Substitutions in a minibinder against the bacterial ribonuclease VapC

The binder covered a largely helical surface of the bacterial ribonuclease VapC, where leucine, valine and phenylalanine side chains lay among arginines, glutamates and adjoining loops. All structures were modeled, so every effect on binding below is a prediction rather than a measurement.

Target sequence: MAIYLVDTNVLLRFVARAHPLHQIVRTAVRKLRASGHKLRVTPQNFVEFWNVATRPVERNGFGLTTVEADRLLRLAERLFPLLPDSPVVYPQWRRLVVTFGVSGVQVHDARLVAAMISHGVTHILTFNTTDFVRYATEGIMAVDPATV

Starting binder, 93 residues: KKKRSAAGTPAEDAEDAQEGFQDLLNEDWFAGDRRAQLEAIVLDLRQEIRVAQYKLREAKADGSEAGKKEAVRLERLIRVARILLARAREELQ

Co-folded model of the target and the binder:
């Protein structure tokens, strides 16, 4: 049994039935749960999810109103229980970005890793596994949904 | 399965919607909470329709043979999704 952090790109594909990667993600979630693994998200994942959910369709979002996004998020919270924020996340993130020379948008992945470390979470379910390779020395295993 | 027209007929649309609805109901992510399951289905179908409607406008504006084929496919997808949505909403009553 392991705890998997569900990265935002996987969460978005799980809730978007029409997306080509949807079935891969649904199958991966089913297999992991059937094997006794737990699936969790961080507040960062839900903030990013809300951004895409309320983004217009022409900018590759879901085009939802905030009322609709709230309803969808409530359902997602039941499926993927939240790992709460912790005061140790910022010091861990600060250490990680210095240690690994992290810059630009990559700081957001480093923040997910900081949250994982603070909760003892070692696996991340993500389509962007290469973005997490550097964190293997921190005990982080990135898992592509297609390999599950 | 029988070979089907890309445009679909009302009978083919109804058949596809019935199969799709059963598939959606067979996945129970909410531990037997049928209302939560149906609410999730409604939200997903509404989002699917919105995306398809946007893509349909693009396909019609394209004007190529590929755009015309995509428009036919999207029109059918929207019709089937609306049948599914109506069934899900009826079940929520």
């Amino acid at each position: 049994m392991a705890i998997y952090l569900v990265d935002t790109n996987v969460l978005l594909r799980f809730v978007a039935r029409a997306h080509p990667l949807h079935q891969i993600v649904r199958t991966a979630v089913r297999k992991l749960r059937a094997s006794g693994h737990k699936l969790r998200v961080t507040p960062q994942n839900f903030v990013e999810f809300w951004n895409v959910a309320t983004r217009p369709v022409e900018r590759n979002g879901f085009g939802l109103t905030t009322v609709e996004a709230d309803r969808l998020l409530r359902l997602a919270e039941r499926l993927f229980p939240l790992l709460p924020d912790s005061p140790v996340v910022y010091p861990q993130w600060r250490r990680l970005v210095v240690t690994f020379g992290v810059s630009g948008v990559q700081v957001h992945d480093a923040r997910l890793v900081a949250a994982m470390i603070s909760h003892g979470v070692t696996h991340i379910l993500t389509f962007n596994t290469t973005d997490f390779v550097r964190y293997a020395t921190e005990g982080i295993m990135a898992v592509d949904p297609a390999t599950v | 399965k029988k070979k089907r027209s890309a445009a679909g007929t009302p009978a083919e649309d109804a058949e596809d919607a019935q199969e799709g609805f059963q598939d959606l109901l067979n996945e129970d992510w909410f531990a037997g909470d049928r209302r939560a399951q149906l609410e999730a289905i409604v939200l997903d179908l509404r989002q699917e329709i919105r995306v398809a409607q946007y893509k349909l406008r693009e396909a019609k504006a394209d004007g190529s043979e590929a755009g015309k084929k995509e428009a036919v496919r999207l029109e059918r997808l929207i019709r089937v999704a609306r049948i599914l949505l109506a069934r899900a909403r009826e079940e929520l009553q």

Each trial was built on and compared with the template, meaning the best design up to that point.

The first trial made Leu84Met in the binder's third helix, where leucine had no steady contact with the target. On this prediction, the substitution would make binding stronger, and it entered the template. Methionine only grazed target Arg17, while binder Trp29 and Glu48 lost contact with target Arg33 and Ala18, respectively, so the contacts did not readily explain the gain.

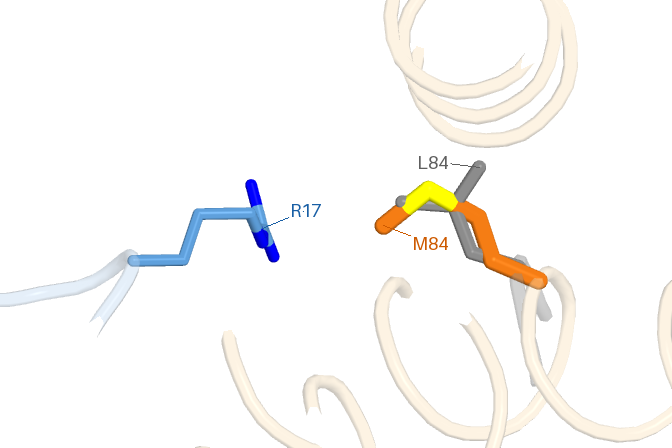
Leu84Met beside target Arg17, with the old side chain in gray, the new one in orange and the target in blue. Only one of the repeated predictions is pictured each time, with dashes for its possible hydrogen bonds; the discussion ignores those that don't recur across predictions.

Tyr54Lys, in the second helix, replaced a ring that lay against target Val57 and Glu58. The substitution severely compromised predicted affinity and was dropped. The binder could not be placed reliably, which suggested that this template depended on the tyrosine's packing.

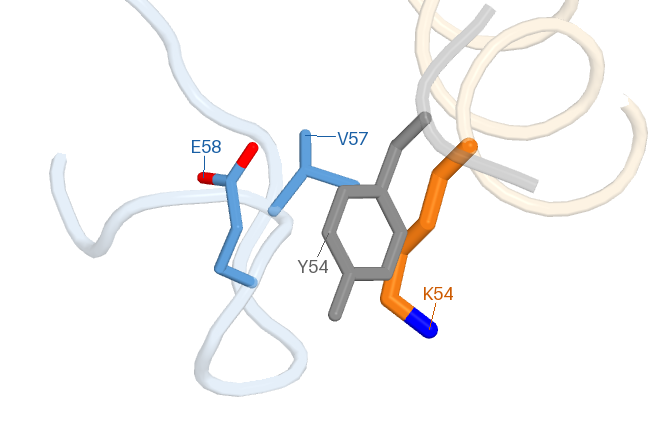
Tyr54Lys with target Val57 and Glu58.

Glu27Gln and Ala40Val came together. Binder Glu27, in a loop, formed a salt bridge with target Arg26, and Ala40, in the second helix, brushed target Leu75. The variant showed a loss in computed affinity and was set aside. No dependable complex emerged. Losing the charge pair may have mattered, but neither substitution was tested alone.

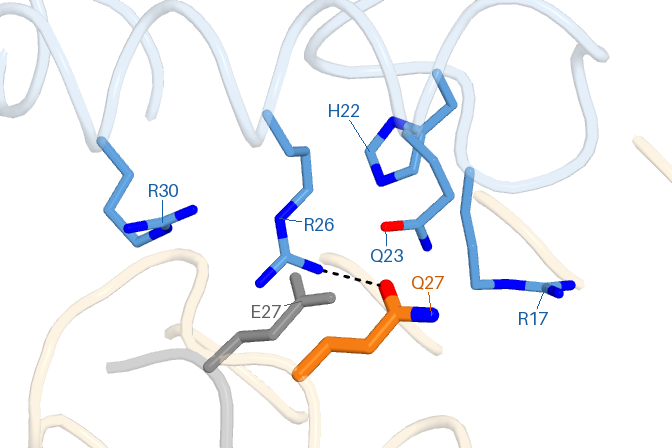
Glu27Gln with target Arg17, His22, Gln23, Arg26 and Arg30.

Asp44Leu changed a second-helix aspartate that rested against target Arg17 and hydrogen-bonded to its backbone. Binding was predicted to be much stronger, and the substitution was carried forward. Leucine settled against target Val15, probably covering this nonpolar spot without the cost of stripping water from a carboxylate. Elsewhere, binder Asp23 and Asp28 gained polar contacts with target Arg26 and Arg33, respectively, while binder Trp29 and Phe30 gave up some packing.

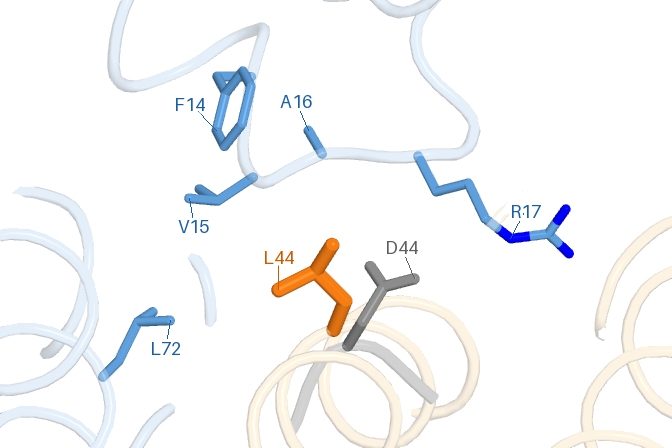
Asp44Leu among target Phe14, Val15, Ala16, Arg17 and Leu72.

Ala40Phe enlarged the alanine that just reached target Leu75. The substitution left modeled affinity about the same and was not kept. The ring met target Phe14, Leu72 and Leu75, so there was evidently room for it, but the added contact brought no clear benefit.

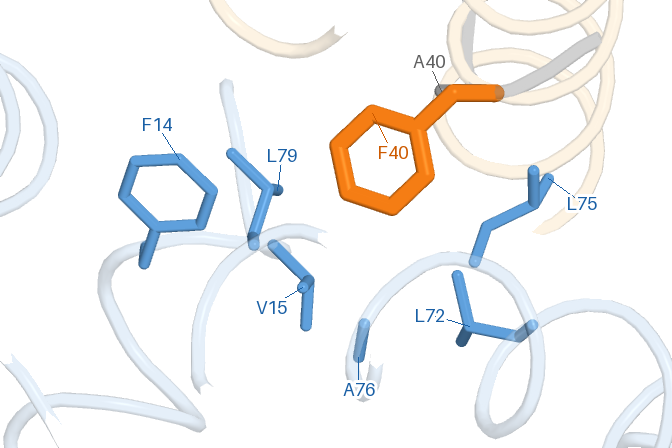
Ala40Phe with target Phe14, Val15, Leu72, Leu75 and Leu79.

The next trial paired Ala36Leu with Glu48Arg in the second helix. Ala36 lightly touched target Leu75 and Arg78, while Glu48 lay against target Arg17 and Ala18 and formed a salt bridge with Arg17. The variant showed a large loss in predicted affinity and was discarded. Its position on the target was uncertain. Repulsion between arginines was a plausible cause, though crowding by the new leucine could not be excluded.

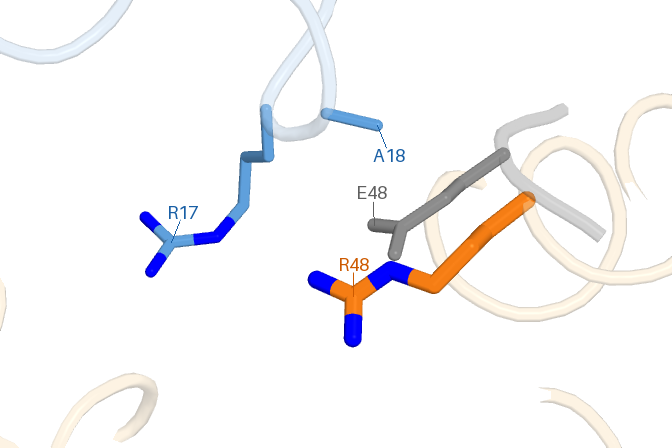
Glu48Arg beside target Arg17 and Ala18.

Arg46Ile and Gln47Ile altered neighbors in the same helix. Arg46 had a salt bridge to target Glu68, and Gln47 rested on target Phe62 and Leu64. Together they were predicted to strengthen binding, and both joined the template. Ile46 only skimmed target Leu64 and Glu68, whereas Ile47 kept the glutamine's partners and added target Val15. Binder Leu43 also gained contact with target Glu68. A better nonpolar match at position 47 may have helped, but the trial did not separate the two substitutions.

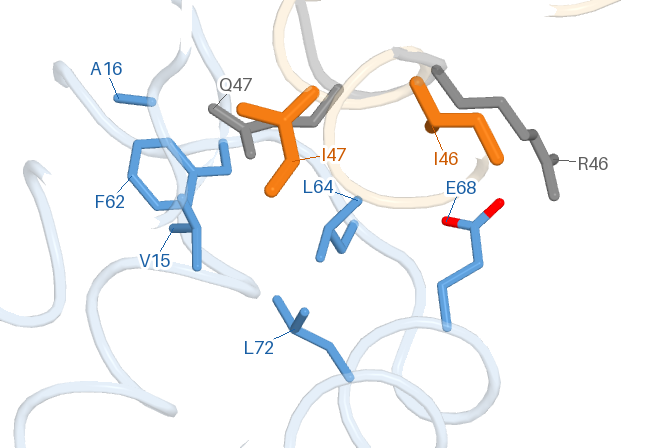
Arg46Ile and Gln47Ile with target Val15, Phe62, Leu64 and Glu68.

Tyr54Glu put an acid in place of the ring lying on target Val57 and Glu58. The substitution largely spared computed affinity, and the template kept tyrosine. Glutamate touched the same residues despite the like charge on Glu58, suggesting that this template tolerated an imperfect match here.

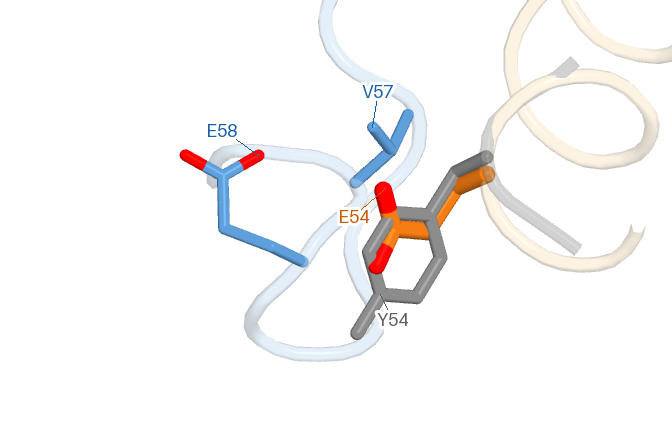
Tyr54Glu with target Val57 and Glu58.

Arg50Gln removed a second-helix arginine that hydrogen-bonded to the backbone of target Gly63 and paired with target Glu68. The variant showed no real change in predicted affinity and was not adopted. Glutamine bonded to the backbone of target Phe62 and Gly63, perhaps offsetting the lost salt bridge.

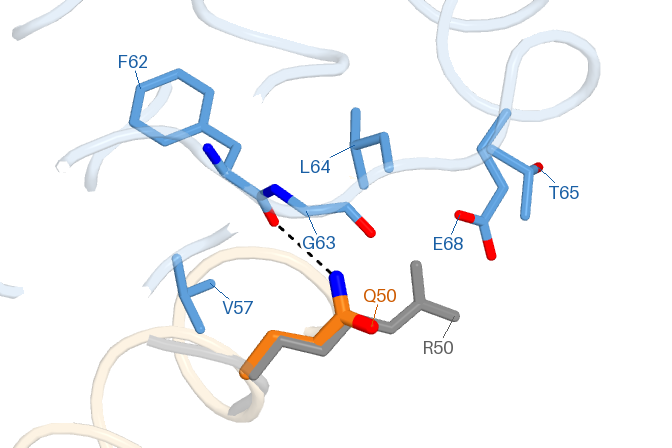
Arg50Gln near target Phe62, Gly63, Leu64 and Glu68.

Met84Ile replaced the methionine, which by now sat against target Arg17. On this prediction, binding would be little different, so methionine stayed. Isoleucine made only glancing contact with Arg17, implying that close packing there contributed little.

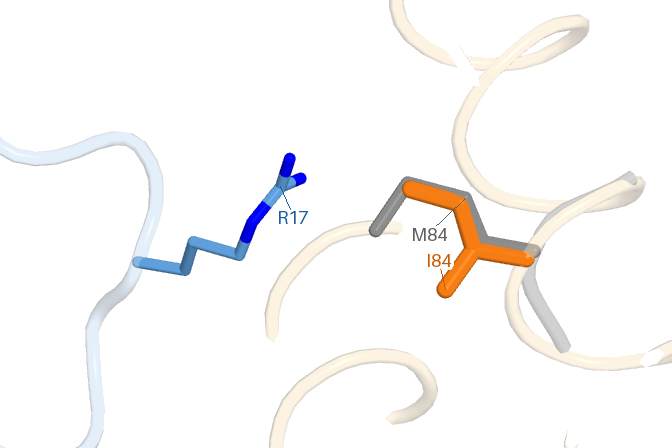
Met84Ile beside target Arg17.

Asp23Glu was combined with Ala40Phe. Asp23, in the first helix, held target Arg26 through a salt bridge and a backbone hydrogen bond, and Ala40 still grazed target Leu75. The pair left expected affinity roughly unchanged, and neither was retained. Glu23 had no steady partner, while Phe40 reached target Phe14, Val15, Leu72, Leu75 and Leu79. Binder Trp29 and Phe30 gained packing as binder Glu27, Asp28 and Glu48 lost contacts, so gains and losses may have canceled.

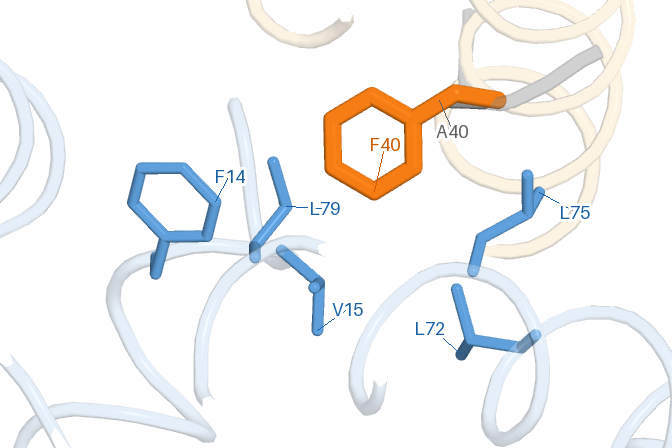
Ala40Phe among target Phe14, Val15, Leu72, Leu75 and Leu79.

Ile47Val shortened the side chain nestled against target Val15, Phe62 and Leu64. The variant had about the same modeled affinity, and isoleucine remained. Valine reached the same partners, which probably made the extra carbon dispensable.

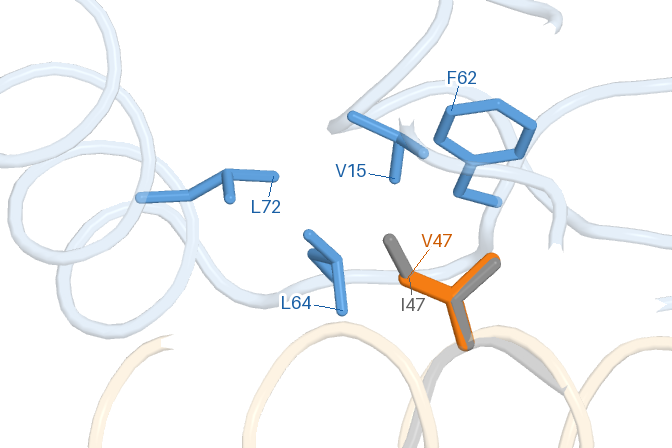
Ile47Val with target Val15, Phe62, Leu64 and Leu72.

Arg50Lys exchanged the arginine that linked target Glu68 and the Gly63 backbone. Binding was predicted to be much the same, and the template was unchanged. Lysine preserved both interactions and also leaned on Gly63. Arginine, glutamine and lysine all bonded to that backbone, which may explain why they were interchangeable.

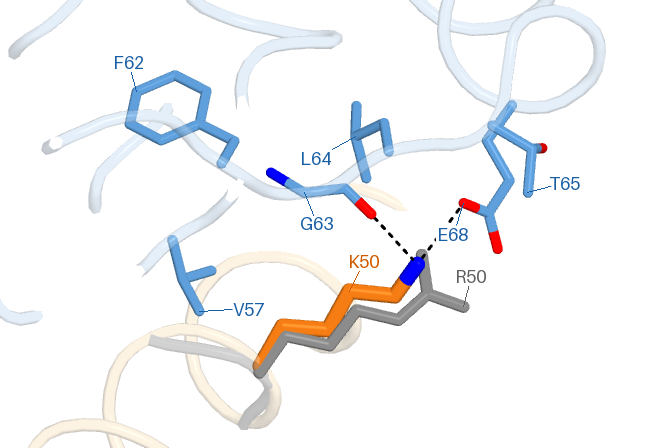
Arg50Lys near target Phe62, Gly63, Leu64 and Glu68.

Tyr54Lys was then tried on the current template, where tyrosine still covered target Val57 and Glu58. This time the substitution essentially spared predicted affinity, though it was not carried forward. Lysine touched target Val57 and hydrogen-bonded to target Asn60, and binder Arg57 gained a salt bridge to target Glu58. The intervening substitutions at positions 44, 46 and 47 had probably made the binder less reliant on the ring.

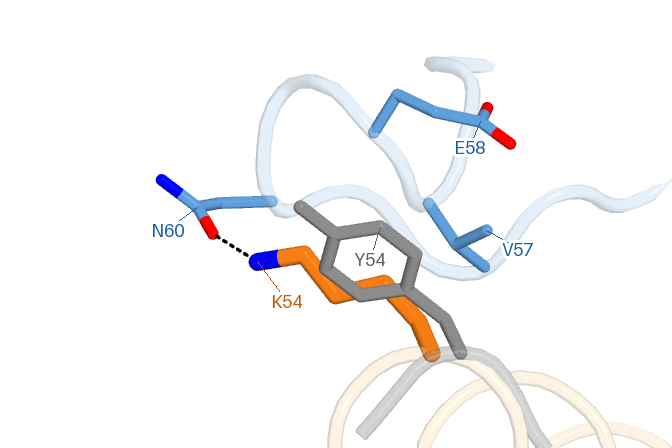
Tyr54Lys with target Val57, Glu58 and Asn60.

Leu45Phe changed a second-helix leucine in slight contact with target Arg17. The variant showed no appreciable change in computed affinity and was not kept. The ring lay more fully against Arg17, but extra packing on this flexible side chain seemed to add little.

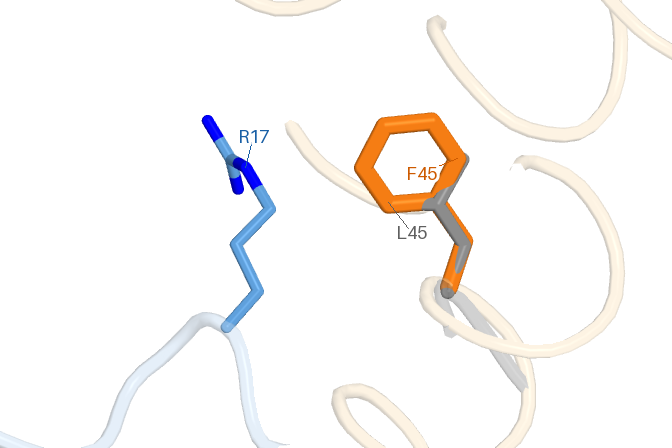
Leu45Phe beside target Arg17.

The best design overall carried Asp44Leu, Arg46Ile, Gln47Ile and Leu84Met. It was predicted to bind far better than the starting binder, and its interface was modeled with confidence.

Final sequence: KKKRSAAGTPAEDAEDAQEGFQDLLNEDWFAGDRRAQLEAIVLLLIIEIRVAQYKLREAKADGSEAGKKEAVRLERLIRVARIMLARAREELQ

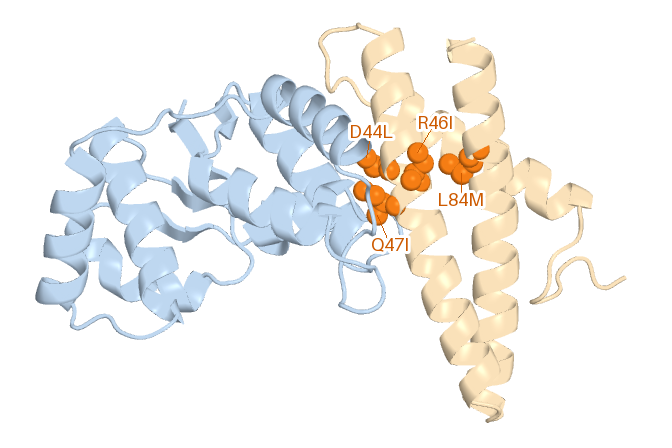
The final complex, with the target in pale blue, the binder in pale orange and side chains that differ from the start as orange spheres.

The predictions favored a binder whose second helix presented aliphatic side chains to target Val15, Phe62 and Leu64. Leucine in place of aspartate at position 44 gave the clearest gain. Isoleucines at 46 and 47 helped as a pair, and valine served equally at 47. Methionine or isoleucine suited position 84. Position 50 accepted each hydrogen-bond donor that reached the target's Gly63 backbone. Binder Trp29, Phe30, Leu43 and Val51 supplied further packing but were never varied, and binder Asp23, Glu27, Asp33 and Glu48 offered acidic partners to the target's arginines.

The predictions argued against neutralizing Glu27 or reversing the charge of Glu48, although both warnings came from paired substitutions. Aromatic bulk at 40 or 45 brought no advantage. Tyrosine was the safest choice at 54, where charged replacements were tolerated only in the template with the more nonpolar second helix.